Researcher: The target is a DUF4248 domain-containing protein from Bacteroidaceae: MKTITYTRRSLACQYFPDAEPEQAVRRLTSWIRRCRPLYAELTRGGTPFDKRRYLTVREARLIMEYLGEP
The starting minibinder is: GEAELRRMRRRLRRMLRMIPPYIAFLRAELHRARVEGDPGDPRVIAAIADIQAFIAHLQRQYRKARRLLAEVRRRLRRYQQ

In silico complex, binder last:
Amino acid sequence: MKTITYTRRSLACQYFPDAEPEQAVRRLTSWIRRCRPLYAELTRGGTPFDKRRYLTVREARLIMEYLGEP
Amino acid sequence: GEAELRRMRRRLRRMLRMIPPYIAFLRAELHRARVEGDPGDPRVIAAIADIQAFIAHLQRQYRKARRLLAEVRRRLRRYQQ
Repeated sequence: MKTITYTRRSLACQYFPDAEPEQAVRRLTSWIRRCRPLYAELTRGGTPFDKRRYLTVREARLIMEYLGEP
Repeated sequence: GEAELRRMRRRLRRMLRMIPPYIAFLRAELHRARVEGDPGDPRVIAAIADIQAFIAHLQRQYRKARRLLAEVRRRLRRYQQ
């Protein structure tokens, strides 16, 4: 795969640019878990969100629809 | 163009409908954490701060969406006559 996609880490750092990367990932994951409709949609394929390293463009856009732009 | 502005209007209206009940949900979670949590537990303190930060973020997004929707509506009126 040669297509550039988001990772959970890269998107989290955009939401929390002043935080350490691990902290940013934990915070974004926490926000997503609290948003039950978003979490349900992201995990529809069976893989828990906290186990995913890569996000498709669709998934990143879905996060931004619920949480707003970083 | 007009079609793009109509798509933006629909998206912004959806956001404005979704955010208030979600903030209400988060406020209920915040209340529960304060009532049921051990106030000296660092994990409880961190959870409260996280929920508060999330509510503040959503409030900022709500205000932004209101401003953008007003601008989009203004621009769309120019197509009507």

Modeller: All structures and binding changes here are computed predictions, not laboratory measurements.

Researcher: Will L26D with A53E let the binder engage the target more strongly?

Modeller: No, less strongly, by prediction. Binder L26 rests against target R34, while A53 grazes target R27 and W31. The mutant cannot be placed reliably, so its contacts are unknown and neither edit can be blamed alone. The starting design remains the baseline.

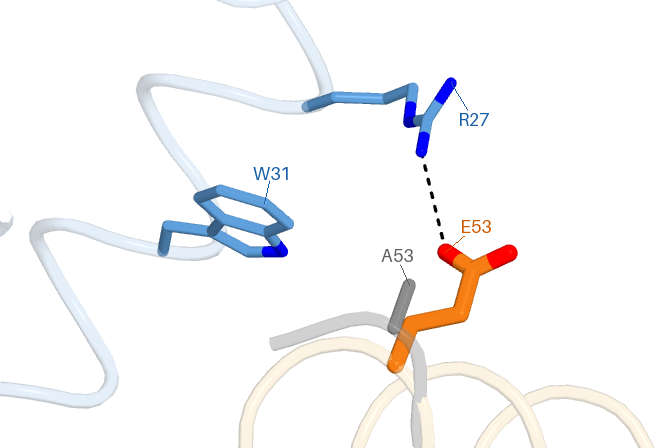
A53E beside target R27 and W31, with the old side chain gray, the new one orange and target residues blue. Dashes in these pictures mark polar contacts in a single prediction; only those that persist from model to model count as bonds in the text.

Researcher: Up, down or flat: how do M15R and F25D affect binding?

Modeller: Up, in the prediction, and both enter the baseline. Binder M15 brushes target E65, while R15 also brushes target M64 and G68. Binder F25 lightly touches target R34 and R36, whereas D25 has no steady contact. Both new charges may complement nearby target charges, but their effects cannot be separated.

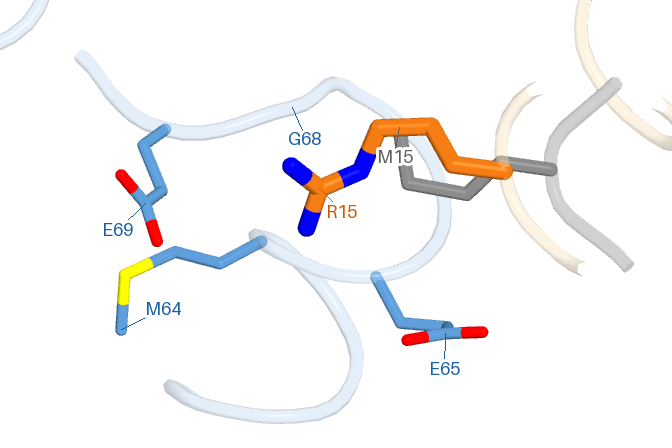
M15R with target M64, E65, G68 and E69.

Researcher: H57K with Q61A: good idea or bad idea?

Modeller: Bad idea; predicted binding drops sharply. Binder H57 lies against target Y15 and W31 and hydrogen-bonds to the target's L67 backbone. Binder Q61 meets target G68 and bonds to the E69 backbone. The mutant has no dependable placement, perhaps because those interactions help position the binder's second helix.

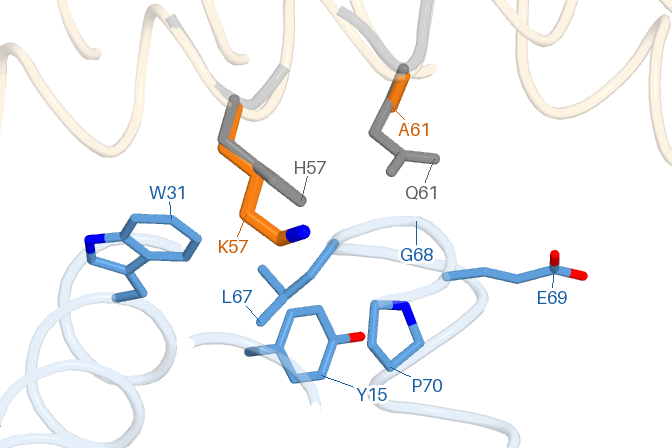
H57K and Q61A overlaid on the baseline pose, near target Y15, W31, L67, G68 and E69.

Researcher: Would the binder bind better or worse after R73E?

Modeller: Neither, predicted binding is similar. This second-helix position makes no steady target contact with either charge. The baseline keeps R73.

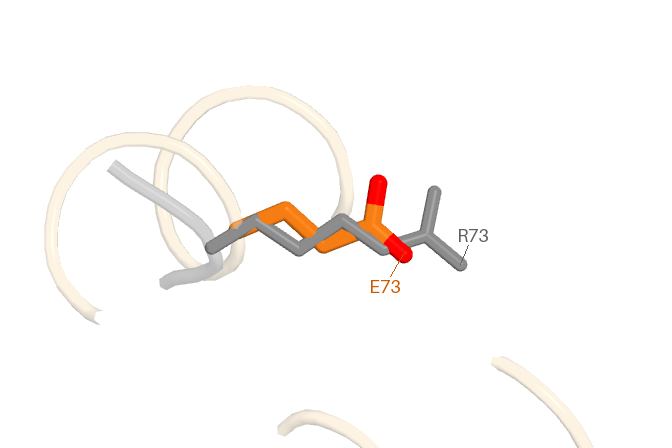
R73E, with no target residue close enough to draw.

Researcher: Would the L58F mutant bind better or worse than the baseline?

Modeller: Better, as modelled, so F58 is kept. Binder L58 only skims target Y66, whereas F58 settles against target L67, suggesting that the larger ring reaches a hydrophobic surface. Binder R15 also gains a hydrogen bond to the target's Y66 backbone, and packing against target C35 passes from binder Y22 to F54.

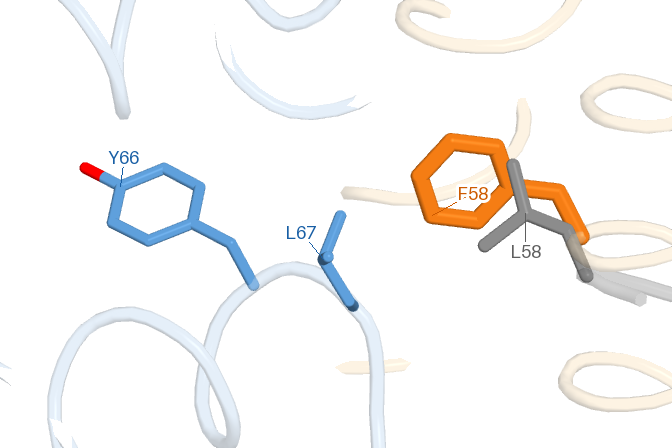
L58F beside target Y66 and L67.

Researcher: Is there any reason to worry about F58V?

Modeller: Yes, binding is predicted to worsen. Valine loses the contact with target L67, probably for lack of reach. Binder R15 loses its bond to the target's Y66 backbone, although binder Y22 gains one there and touches target C35 again. F58 stays.

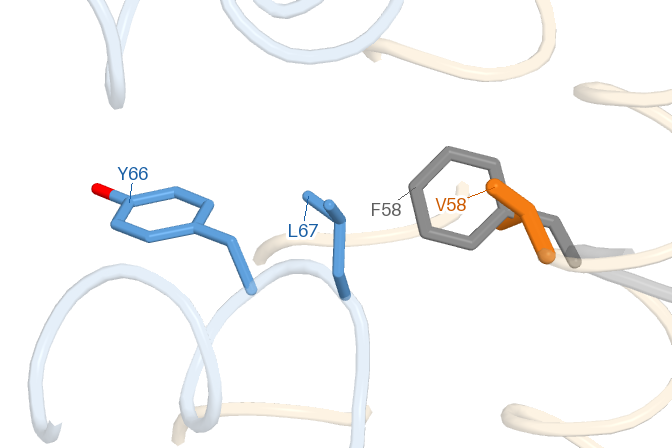
F58V beside target Y66 and L67.

Researcher: Will A53D with R73E make the binder engage more strongly?

Modeller: Yes, predicted binding strengthens, and both are carried forward. Where binder A53 only grazes target R27 and W31, D53 forms a salt bridge with R27. Binder position 73 still has no steady contact, and R73E alone changed little, so the new charge pair probably explains the gain.

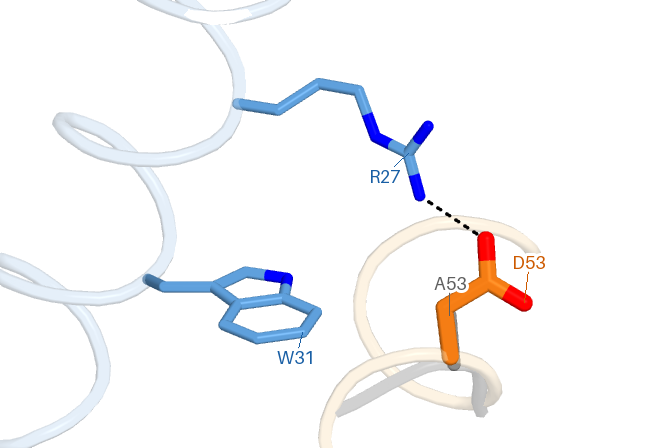
A53D beside target R27 and W31.

Researcher: Up, down or flat for R78Q?

Modeller: Flat, by prediction. Near the end of the binder's second helix, neither arginine nor glutamine holds a target contact. R78 stays.

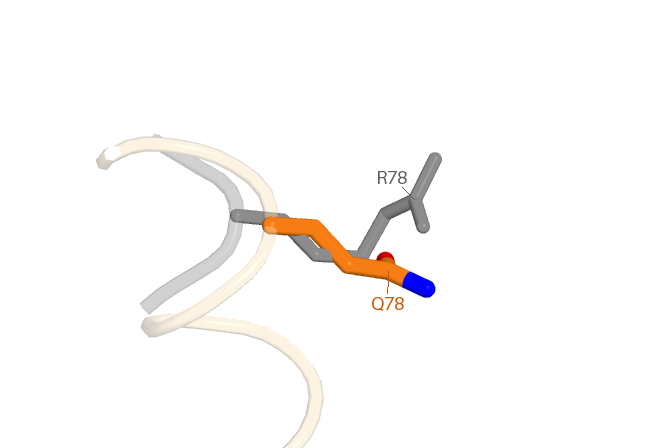
R78Q, with no target residue close enough to draw.

Researcher: Is D50Q with I51H a good or bad idea?

Modeller: A bad one; computed binding falls steeply, leaving no reliable placement. Binder D50 hydrogen-bonds to target S30 and W31 and forms a salt bridge with target R34, which binder I51 also presses against. Glutamine removes the charge, and histidine replaces a hydrophobic side chain with a polar ring. Either could be responsible.

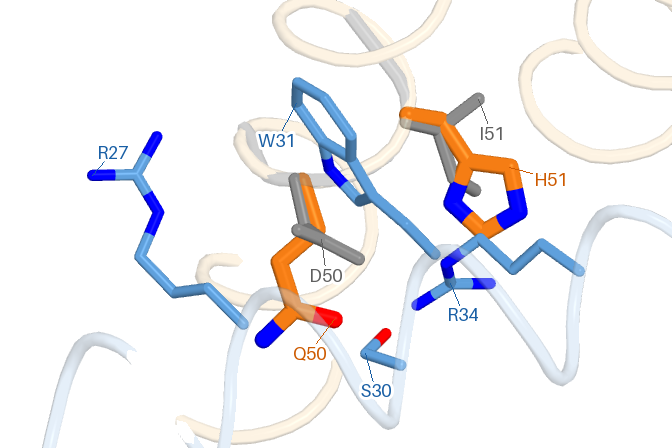
D50Q and I51H overlaid on the baseline pose, near target R27, S30, W31 and R34.

Researcher: Is binding better or worse after P21V?

Modeller: Better, the prediction says, and V21 joins the baseline. Neither residue steadily touches the target, so contacts do not explain this. Proline disrupts helical hydrogen bonding, and replacing it may steady the binder's first helix.

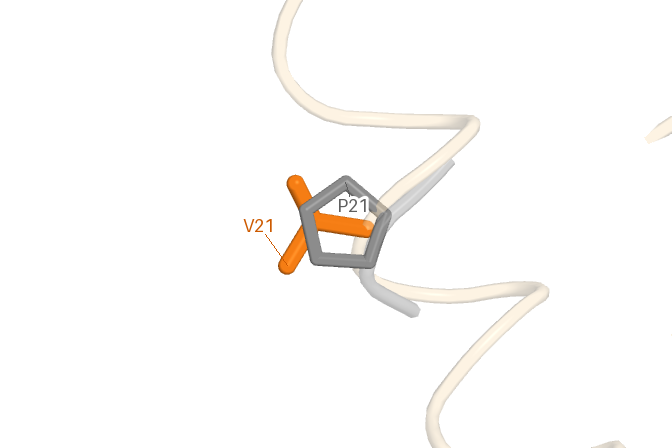
P21V, with no target residue close enough to draw.

Researcher: How would the L26Y mutant bind compared with the baseline?

Modeller: Far worse, as modelled. Tyrosine lies against target R34, as leucine does. Elsewhere, binder Y22 loses contact with target P37, while binder D50 gains a salt bridge to target R27. The bulkier ring may shift the fit, though these contacts do not clearly explain so large a loss.

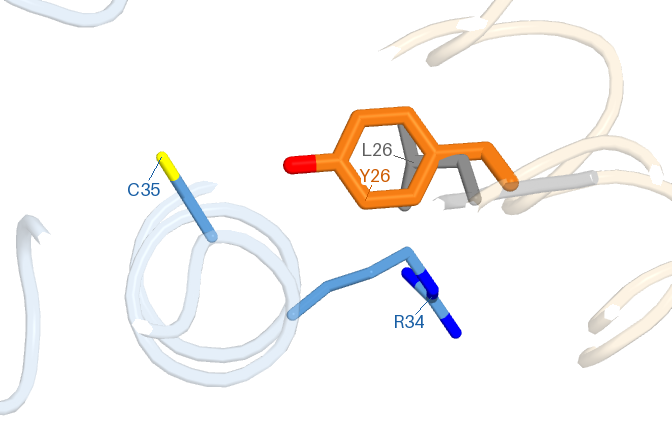
L26Y beside target R34 and C35.

Researcher: Is there any reason to worry about I51M?

Modeller: No, it seems to leave predicted binding alone. Methionine keeps isoleucine's contact with target R34, although binder E29 stops packing against that arginine. Either hydrophobic side chain appears to serve, and I51 stays.

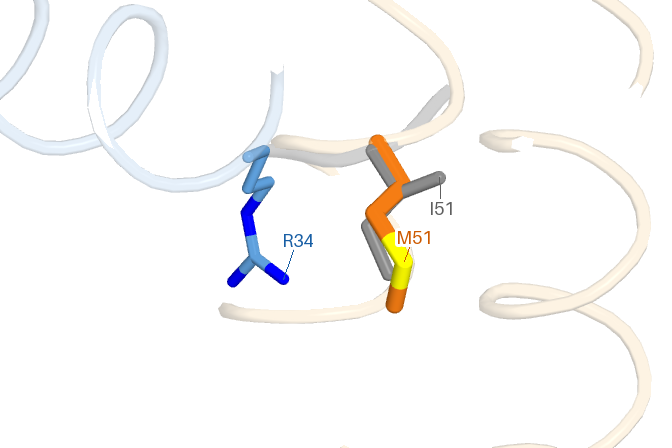
I51M beside target R34.

Researcher: Will E29D let the binder engage more strongly?

Modeller: No, about as strongly, by prediction. Binder E29 both lies against target R34 and forms a salt bridge with it. The shorter aspartate loses the packing but pairs with target R34 and R36, possibly an even trade. E29 stays.

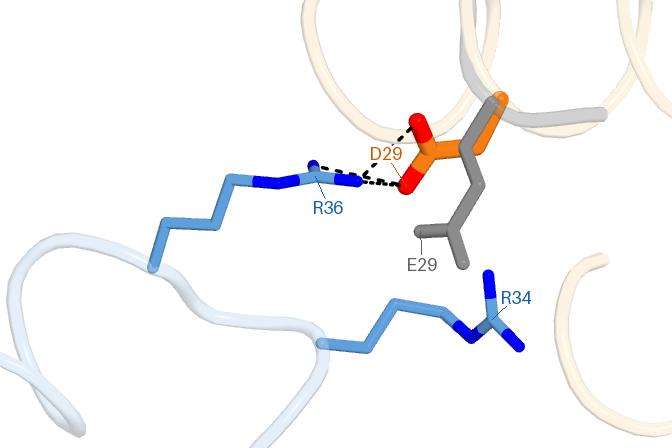
E29D beside target R34 and R36.

Researcher: Up, down or flat for R15E with E29L?

Modeller: Down, in the prediction. Binder R15 hydrogen-bonds to the target backbone at E65 and Y66, whereas E15 holds no contact. Binder L29 still touches target R34 but cannot form glutamate's salt bridge. Both edits remove polar interactions, so either may contribute.

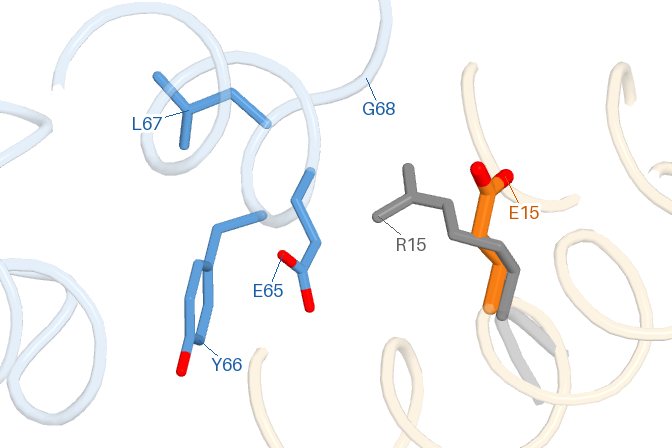
R15E with target E65, Y66, L67 and G68.

Researcher: F54W with H57W: good idea or bad idea?

Modeller: Bad idea; expected binding drops greatly, and the mutant's placement is uncertain. Binder F54 nestles among target W31, R34, C35 and L67, while binder H57 meets target Y15, W31 and the L67 backbone. The larger tryptophans may overcrowd this patch, but neither is tested alone.

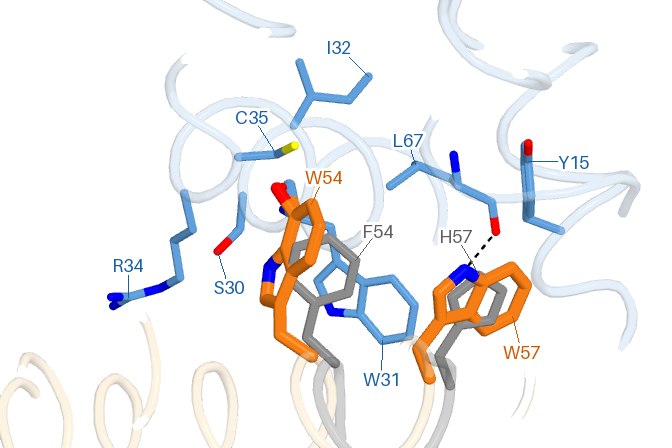
F54W and H57W among target Y15, W31, R34, C35 and L67.

Researcher: Would the binder bind better or worse after H57Q?

Modeller: Worse, according to the prediction. Glutamine keeps the contact with target W31 and the bond to the L67 backbone, but loses target Y15. Binder Q61 gains packing against target G68, while binder R15 loses its bond to target Y66. Histidine's ring seems to offer more than a hydrogen bond.

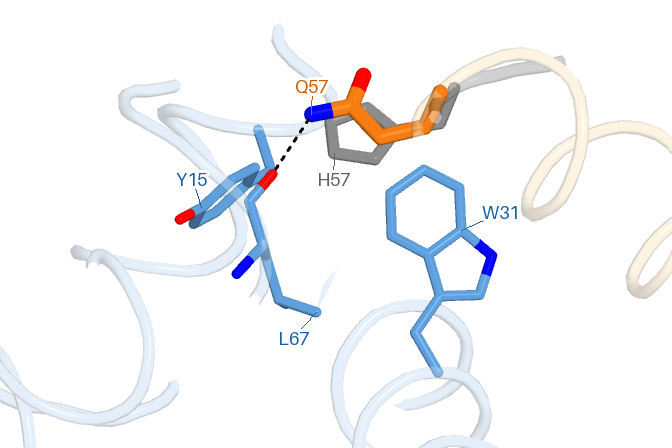
H57Q beside target Y15, W31 and L67.

Researcher: Which design is best overall?

Modeller: The baseline carrying M15R, P21V, F25D, A53D, L58F and R73E has a confidently modelled interface and is predicted to bind far better than the start: GEAELRRMRRRLRRRLRMIPVYIADLRAELHRARVEGDPGDPRVIAAIADIQDFIAHFQRQYRKARRLLAEVERRLRRYQQ

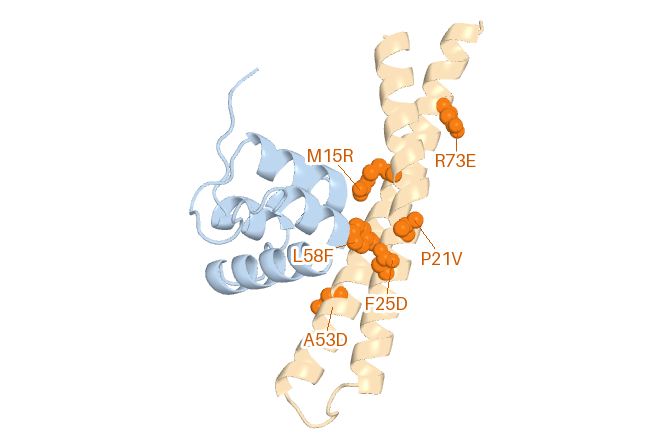
The final complex, with the target pale blue, the binder pale orange and side chains that differ from the start as orange spheres.

Researcher: What does this target want from a binder?

Modeller: The predictions favor acidic and hydrophobic side chains around target R34: aspartate at binder position 50, either acid at 29, leucine at 26, and isoleucine or methionine at 51. Binder D53 adds a partner for target R27.

They also favor rings along the binder's second helix, with F54 against target W31 and L67, H57 against target Y15 and W31, and F58 reaching target L67. On the first helix, binder R15 bonds to the target backbone and Y22 rests against target P37 and Y66, while valine is preferred to proline at 21.

They argue against tyrosine at binder position 26, valine at 58 and glutamine at 57. Paired edits also suggest caution about removing the charges at 15, 29 and 50, or enlarging 54 and 57 together.